# Fitting a nanobody to a DUF2019 protein

A surface that mixes oily and charged side chains poses a chemical problem. A binder has to cover the nonpolar parts closely enough to displace water, while giving any polar group it buries a new partner. The mostly helical site considered here, on a DUF2019 domain-containing protein from Eubacteriales, had that mixture, with aromatic rings among acidic and basic residues.

The target sequence: MEQVQRLIEEFITACMRLQESEEAGDYKTTNLQYDKLKKIRANLRTIGKHAFEEIIPLISNENIYVRYNAAFSIIPIEPEKARNTLNEIANSRGIIAFTSKMTLQEWDNGNLKFD

The starting binder, a nanobody of 116 residues: EVQLVESGGGQVETGGSLRLSCQASGSYPEGFTRAWFRQRPGKEREFVATIGREDDKTTYGSSVKGRFTISRDNAKSTVYLQMNSLKPEDTAVYYCYAFNGQFRSWGQGTQVTVSS

Predicted starting complex, target first:
Amino acid sequence: MEQVQRLIEEFITACMRLQESEEAGDYKTTNLQYDKLKKIRANLRTIGKHAFEEIIPLISNENIYVRYNAAFSIIPIEPEKARNTLNEIANSRGIIAFTSKMTLQEWDNGNLKFD
Amino acid sequence: EVQLVESGGGQVETGGSLRLSCQASGSYPEGFTRAWFRQRPGKEREFVATIGREDDKTTYGSSVKGRFTISRDNAKSTVYLQMNSLKPEDTAVYYCYAFNGQFRSWGQGTQVTVSS
Repeated sequence: MEQVQRLIEEFITACMRLQESEEAGDYKTTNLQYDKLKKIRANLRTIGKHAFEEIIPLISNENIYVRYNAAFSIIPIEPEKARNTLNEIANSRGIIAFTSKMTLQEWDNGNLKFD
Repeated sequence: EVQLVESGGGQVETGGSLRLSCQASGSYPEGFTRAWFRQRPGKEREFVATIGREDDKTTYGSSVKGRFTISRDNAKSTVYLQMNSLKPEDTAVYYCYAFNGQFRSWGQGTQVTVSS
């Protein structure tokens, strides 16, 4: 419980840093945050299915990068919720809207890879 | 992971052409969708072009459609951006972007300057 809450907080923090670095053009920090999110997902999976499911509520977070990364993460377990969230983000502005459109296209084409 | 290196930027006259390259290295570079973005002076980073990793499906930003062509050489793990009929407003840093849903990466960028 405490470990899972810490990982969820780290997930949120990484997404917020990702937004900041991506919008500033800081590609090194941006790439590092994508790696960190991958590790956080792996750690949650190692703890168990219920730990990974704690990502699901983050699709309603106020931060758009948190919503995007949460939606992407839960595609294998909550595909309808993930798709709805990704569509909403794809209709917004900026790099994250493009990324969401690309995610949906890769998903529809059967090309999406999950860790 | 995939690492991206852009090259081919430089200075060119209005009406001229340049070809940018984005070489990928690392695990399964051919398994990534690639895209070009650019950041013009004082503007936000904007989409330029993308090419699908398997079907070669291309999409272009409205300001470059008809002038720019994205292409891929999987043997070299390289994506190209052929830029023709260049205008001063195409002056920007051009960034390569790689995406496969699980991994996302940006290159460092290459400067393109179009003089009058």

All structures and binding outcomes here were computed, not measured. A script chose the mutations and applied each set to the best design so far, called the template. Numbering is sequential along each chain and does not follow an antibody scheme. CDR1, CDR2 and CDR3 are the nanobody's variable loops.

## The three loops and the central helix

The first mutant changed R to H at position 53, D to M at 55 and Q to R at 102. It was predicted to bind about as well as the starting design. In CDR2, H53 gave up a salt bridge to target E106, and position 55 still had no lasting contact. In CDR3, R102 lay along target K113, F114 and D115, with a backbone hydrogen bond to K113. Gains and losses may have cancelled.

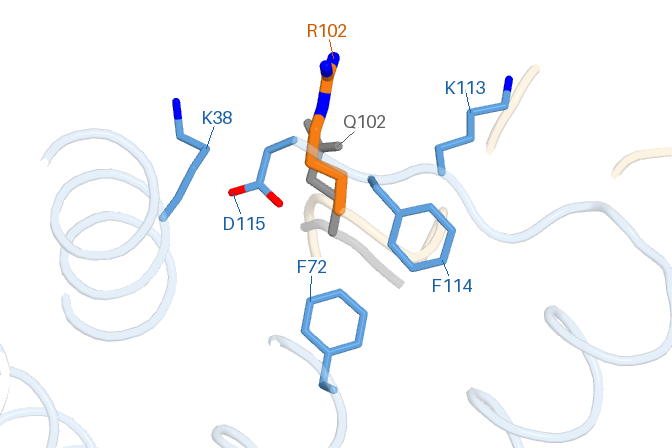
Q to R at binder position 102 near target K113, F114 and D115, with the old side chain gray, the new one orange and target residues blue. The close-ups each come from a single predicted structure, whose polar contacts are dashed; the text goes by what most predictions agree on, which may be fewer bonds.

Introducing T to V at position 33, R to K at 53 and D to R at 55 left predicted affinity essentially unchanged. Lysine preserved the positive charge and the salt bridge to target E106. V33 in CDR1 touched E106 where threonine had touched target M102, and R55 found no steady partner.

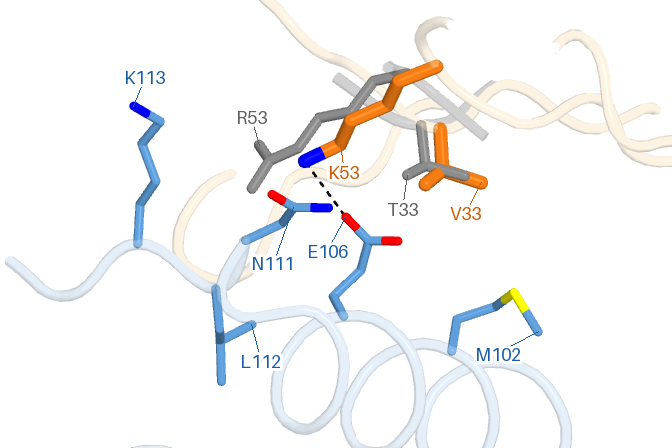
R to K at position 53 and T to V at 33, with target M102, E106 and N111.

With R to L at position 53, Y to K at 97 and F to S at 99, binding was expected to decrease. L53 lost the salt bridge, while K97 kept a hydrogen bond to target T99 but lost the tyrosine's contact with target F98. The binder's F99 had covered T99, M102 and T103 on the target helix at the center of the site. Serine offered only a hydrogen bond to target E106, probably a poor exchange for that coverage.

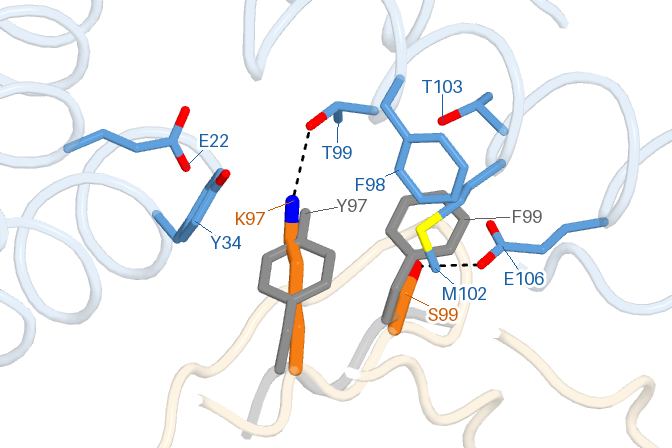
Y to K at position 97 and F to S at 99, with target F98, T99, M102 and E106.

By the model's reckoning, T to N at position 33, Y to H at 97 and Q to L at 102 gave about as good a binder as the template. N33 hydrogen-bonded to target E106, and L102 settled against target R41, F72 and D115, which glutamine had only grazed. H97 lost its hold on target F98 and T99, suggesting that the tyrosine's contribution was modest or replaceable.

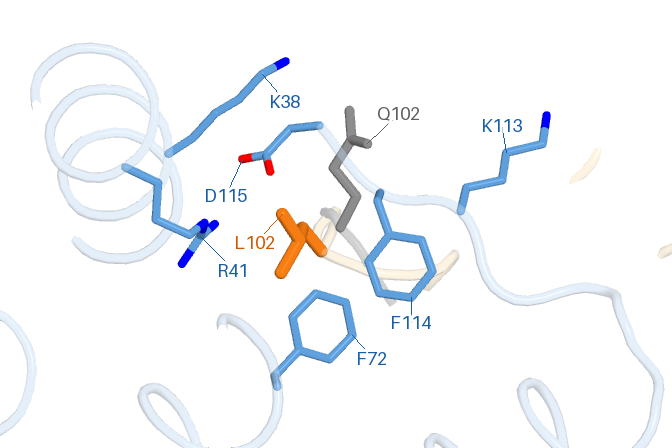
Q to L at position 102, with target R41, F72 and D115.

Changing T to I at position 50 and Q to D at 102 appeared to boost predicted binding, and this mutant became the template. Isoleucine kept the contact with target F98 and extended it to M102, a sensible match of nonpolar surfaces. D102 rested against target K38 and F72 and formed a salt bridge with R41. Elsewhere, binder E30 paired with target K113. Either mutation, or both, could have supplied the gain.

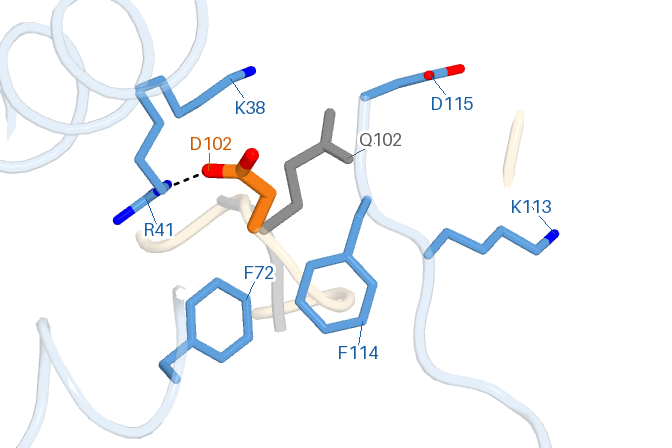
Q to D at position 102, with target K38, R41 and F72.

## CDR3 among the target's rings and charges

With E to L at position 30, R to S at 53 and R to N at 104, the modelled grip neither tightened nor loosened. L30 dropped the salt bridge to target K113, while S53 hydrogen-bonded to target E106 and N111. N104 stayed against target Y34 but lacked the arginine's hydrogen bonds to Y68 and T103. The lost interactions seemed dispensable in this combination.

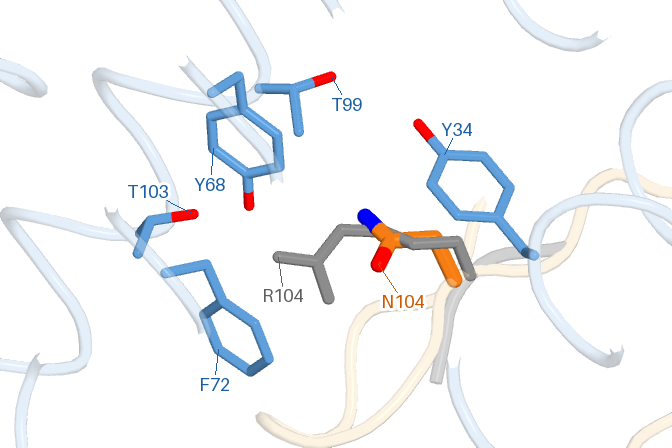
R to N at position 104, with target Y34, Y68 and T103.

The next mutant carried R to G at position 53, F to L at 99 and R to V at 104, and its predicted binding was about the same. G53 lost contact with target N111, L99 only brushed the central helix, and V104 retained just the contact with target Y34. A new salt bridge between binder E54 and target K113 may have compensated, though the contacts did not fully explain the tolerance.

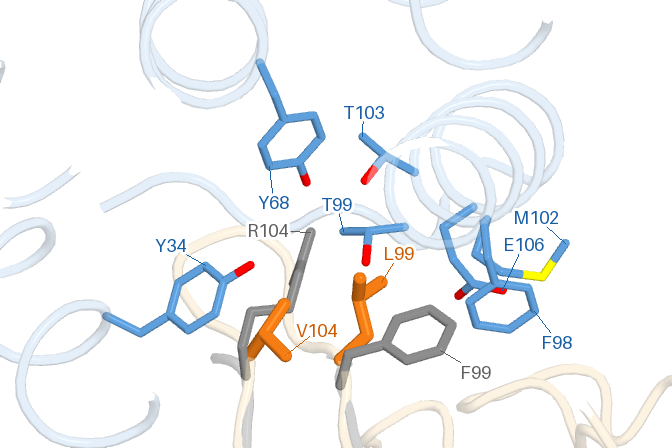
R to V at position 104 and F to L at 99, with target Y34, Y68, M102 and E106.

Introducing F to I at position 99, D to G at 102 and S to R at 105 left computed affinity about where it was. I99 sat more loosely than the ring had, and G102 gave up the salt bridge to target R41. Meanwhile R105 stayed beside target N31 and reached the acidic D35, possibly replacing one useful charge pair with another.

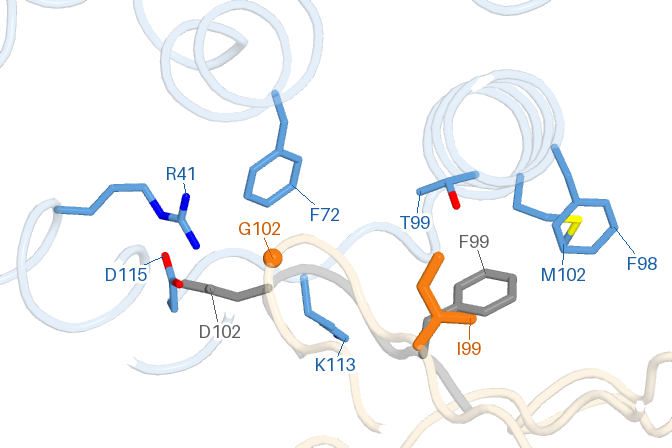
D to G at position 102 and F to I at 99, with target R41, F72, T99 and M102.

After F to R at position 99 and G to R at 101, binding was expected to fall below the template's. The binder shifted on the target, and R99 made a salt bridge to target E106 and a hydrogen bond to T103. R101, however, put a positive charge near the target's R45. Repulsion and the cost of stripping water from charged groups may have outweighed the new contacts.

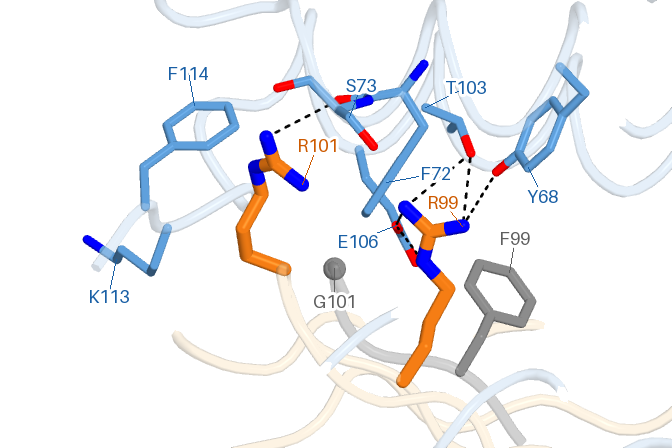
F to R at position 99 and G to R at 101, with target F72, T103, E106 and K113.

The model judged E to L at position 54, Y to G at 97 and F to T at 99 to give a far weaker binder. It could not place this mutant reliably, so there were no new contacts to interpret. In the template, Y97 and F99 had covered target F98, M102 and E106, and removing both rings plausibly left too little to seat the binder.

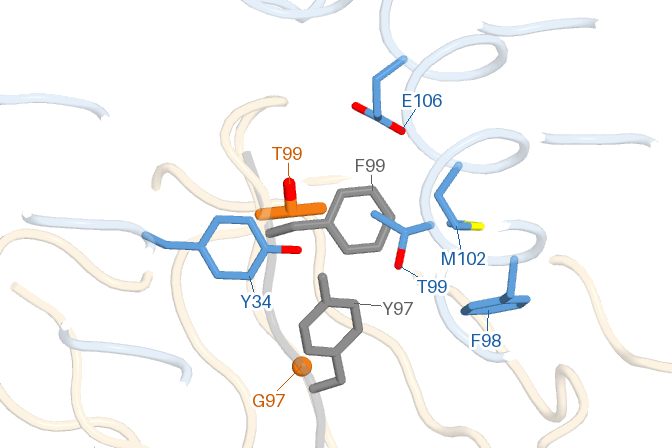
F to T at position 99 and Y to G at 97, with target F98, T99, M102 and E106.

In the predictions, Y to I at position 97 with D to E at 102 appeared neutral. I97 lost the contacts with target F98 and T99. The longer E102 formed salt bridges with the target's R41 and R45, but also approached its negatively charged D115. Extra reach in this mixed patch probably brought repulsion along with attraction.

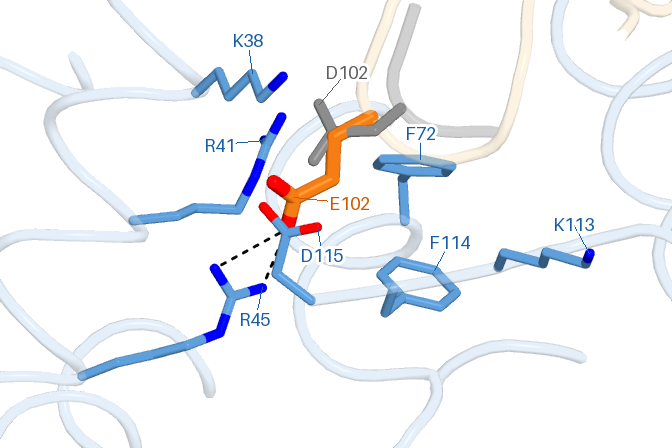
D to E at position 102, with target R41, R45, F72 and D115.

With E to D at position 30, G to K at 101 and S to D at 105, the predicted grip loosened. The shorter D30 no longer paired with target K113, and D105 touched target N31 without the serine's hydrogen bond. K101 gained a salt bridge to target D115, but its neighbor D102 came away from target F72. The lysine may have unsettled the loop, although its effect was not isolated.

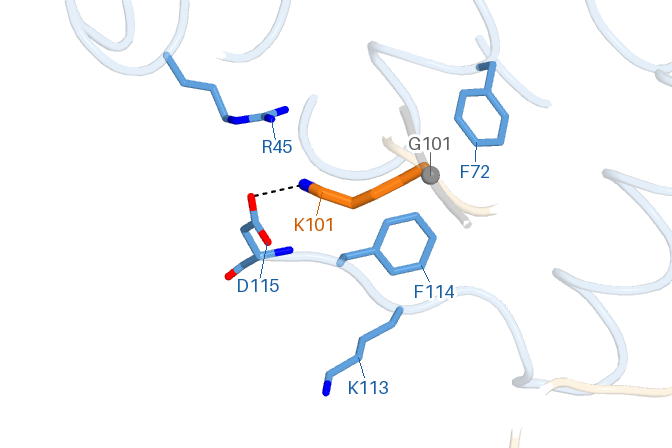
G to K at position 101 near target K113, F114 and D115, with the old binder overlaid on the new pose.

## The CDR3 backbone and its surroundings

Next came D to G at position 102, F to R at 103 and R to A at 104. This mutant was predicted to bind far better and became the template. F103 had made no lasting contact, whereas R103 lay against target Y34, hydrogen-bonded to the backbone of N31 and formed a salt bridge with D35. Arginine suits such a spot because its flat, charged tip can lie on a ring while donating hydrogen bonds.

The backbone of G102 bonded to target Y68, and A104 only skimmed the surface that R104 had occupied. Glycine at 102 and smaller residues at 104 had appeared in neutral mutants, so R103 was a likely contributor, perhaps helped into place by its small neighbors.

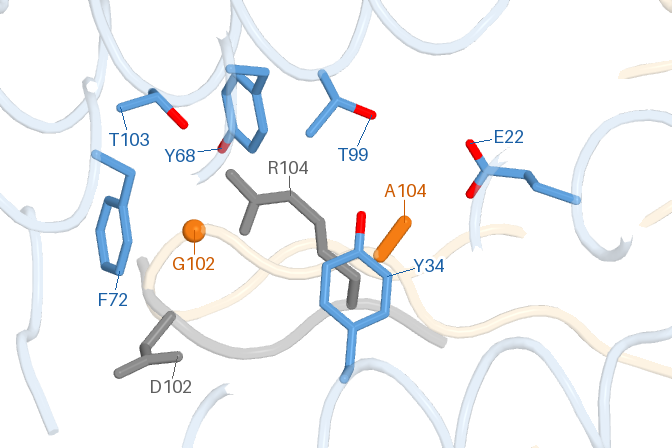
D to G at position 102 and R to A at 104 near target Y34, Y68 and F72, with the old binder overlaid on the new pose.

Introducing F to L at position 99, G to A at 102 and A to M at 104 sharply decreased predicted affinity. L99 kept target T99 and M102 but lost T103, E106 and L112. The backbone hydrogen bond from position 102 switched from target Y68 to Y34, and M104 pressed against target Y34 and T99. Since leucine at 99 had been tolerated before, added bulk around binder R103 was a reasonable suspect.

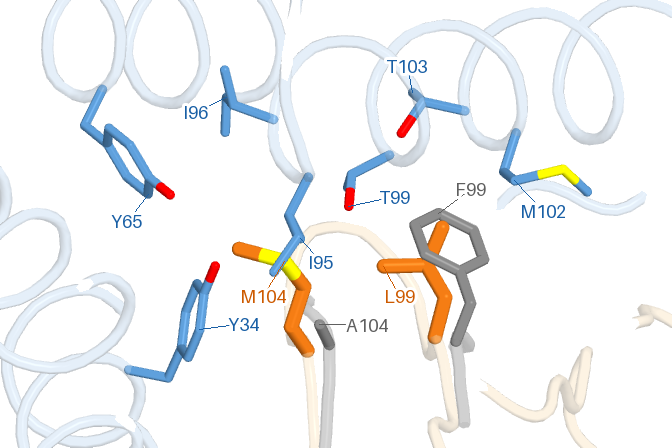
F to L at position 99 and A to M at 104, with target Y34, T99, M102 and T103.

With G to L at position 31, R to I at 53 and F to L at 99, binding was expected to stay level with the template. Position 31 remained unengaged, and I53 exchanged the salt bridge to target E106 for contact with N111. L99 still covered target M102, T103 and E106. This strengthened the inference that the previous mutant had suffered from its changes at 102 or 104.

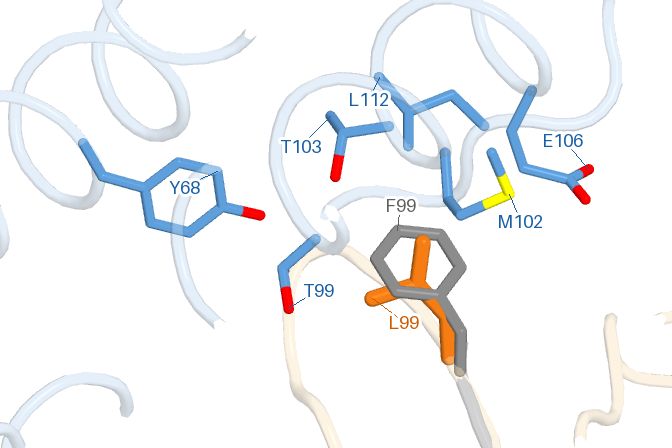
F to L at position 99, with target M102, T103, E106 and L112.

By the model's estimate, I to W at position 50, F to V at 99 and G to W at 102 made a much weaker binder. W50 extended to target Q105, and W102 spread across target R41, F72 and the chain's end. But the binder shifted, V99 held only target M102, and binder Y97 and R103 lifted off target F98 and Y34, respectively. The large rings seemed to gain their contacts at the expense of the existing fit.

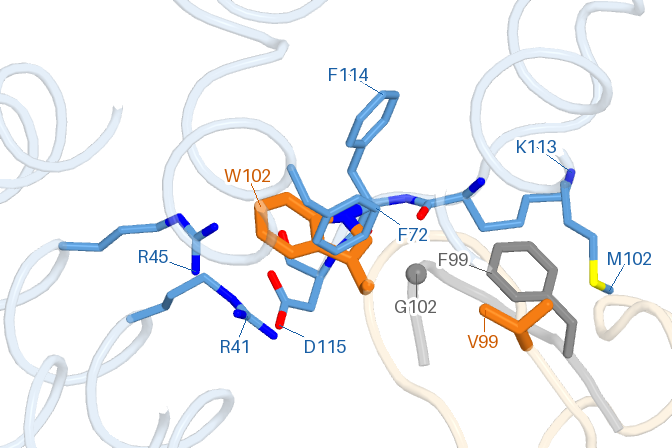
G to W at position 102 and F to V at 99, with target R41, F72, M102 and F114.

## CDR1, CDR3 and the rim of the site

Changing T to L at position 33, Y to N at 97 and F to S at 99 appeared to compromise predicted binding severely. L33 traded a hydrogen bond to target E106 for packing against M102 and E106. Neither N97 nor S99 engaged the target steadily, and binder R103 lost contact with target Y34. Small polar residues were probably unable to stand in for the rings.

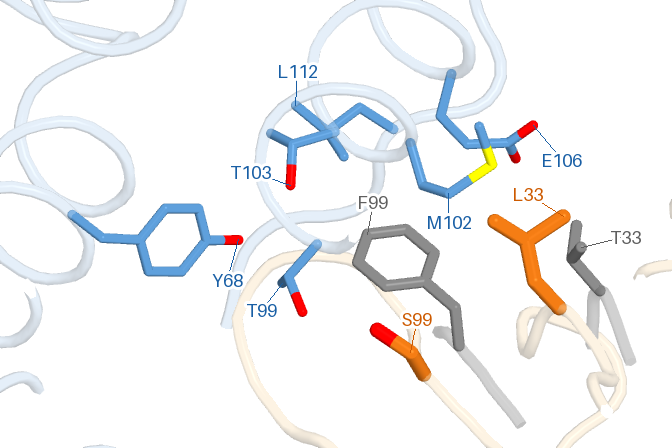
F to S at position 99 and T to L at 33, with target T99, M102, T103 and E106.

With Y to I at position 28, T to L at 33 and G to D at 101, the modelled grip tightened, and the mutant became the template. Position 28 had no stable contact before or after, and L33 leaned on target E106 in place of the threonine's hydrogen bond. D101 lay against target K113 and bonded to its backbone, while binder E30 regained its salt bridge to that lysine. An acidic residue plausibly suited this spot, though the credit could not be divided among the mutations.

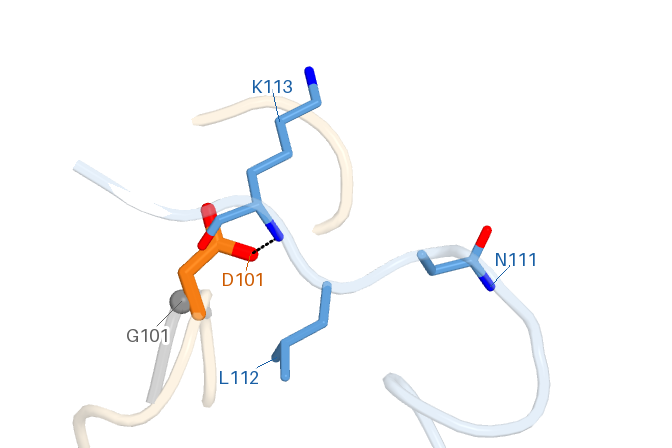
G to D at position 101, with target N111, L112 and K113.

For F to R at position 99 with R to K at 103, the prediction was far worse binding. R99 hydrogen-bonded to target Y68 and T103 but lost the ring's contacts with M102 and E106. K103 kept the salt bridge to target D35 without the arginine's contacts to N31 and Y34. Polar interactions apparently could not make up for the lost fit at one or both positions.

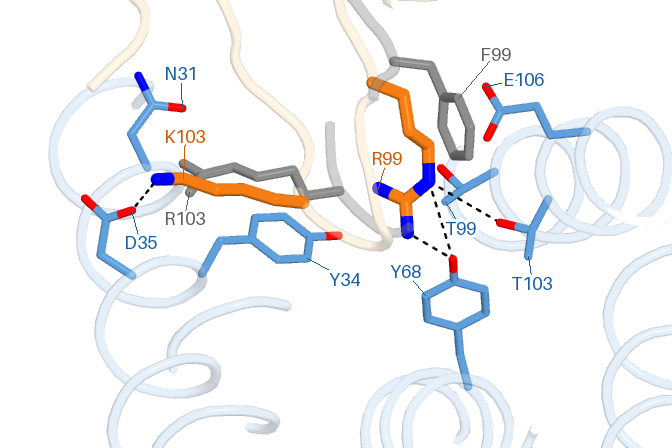
F to R at position 99 and R to K at 103, with target N31, Y34, D35, Y68 and T103.

## The whole interface

The best design carried Y to I at position 28, T to L at 33, T to I at 50, G to D at 101, Q to G at 102, F to R at 103 and R to A at 104. It was predicted to bind far better than the starting nanobody, and its interface was modelled with confidence.

Its sequence: EVQLVESGGGQVETGGSLRLSCQASGSIPEGFLRAWFRQRPGKEREFVAIIGREDDKTTYGSSVKGRFTISRDNAKSTVYLQMNSLKPEDTAVYYCYAFNDGRASWGQGTQVTVSS

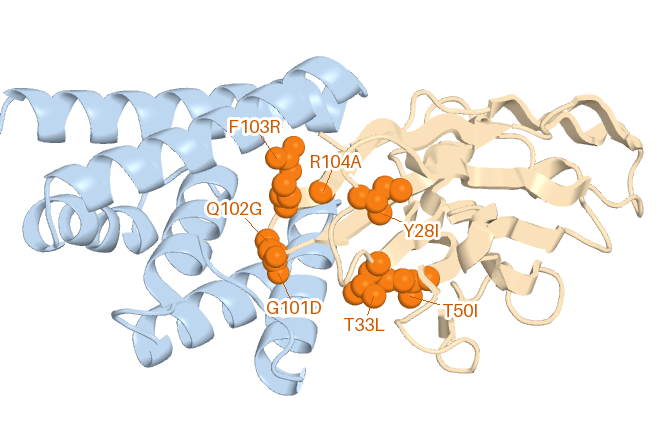
The whole final complex, with the target pale blue, the binder pale orange and side chains that differ from the start as orange spheres.

The predictions favored nonpolar cover for the target's central helix, supplied by binder F37, F47, I50, Y97 and F99. Position 99 suited a sizeable hydrophobic residue: leucine or isoleucine could be tolerated, while every mutant with serine, threonine, valine or arginine there fared worse, always alongside other mutations. Y97 was more replaceable, and position 53 accepted varied chemistry. Framework residues E44, R45, W106 and Q108 also met the target but were never varied.

In CDR3, the favored arrangement was an aspartate at 101 beside target K113, and an arginine at 103 addressing target N31, Y34 and D35, flanked by glycine at 102 and alanine at 104. The predictions argued against combinations that put a positive charge at 101, enlarged the small neighbors of R103, or removed the rings at 97 and 99 together, even when the replacements made new contacts.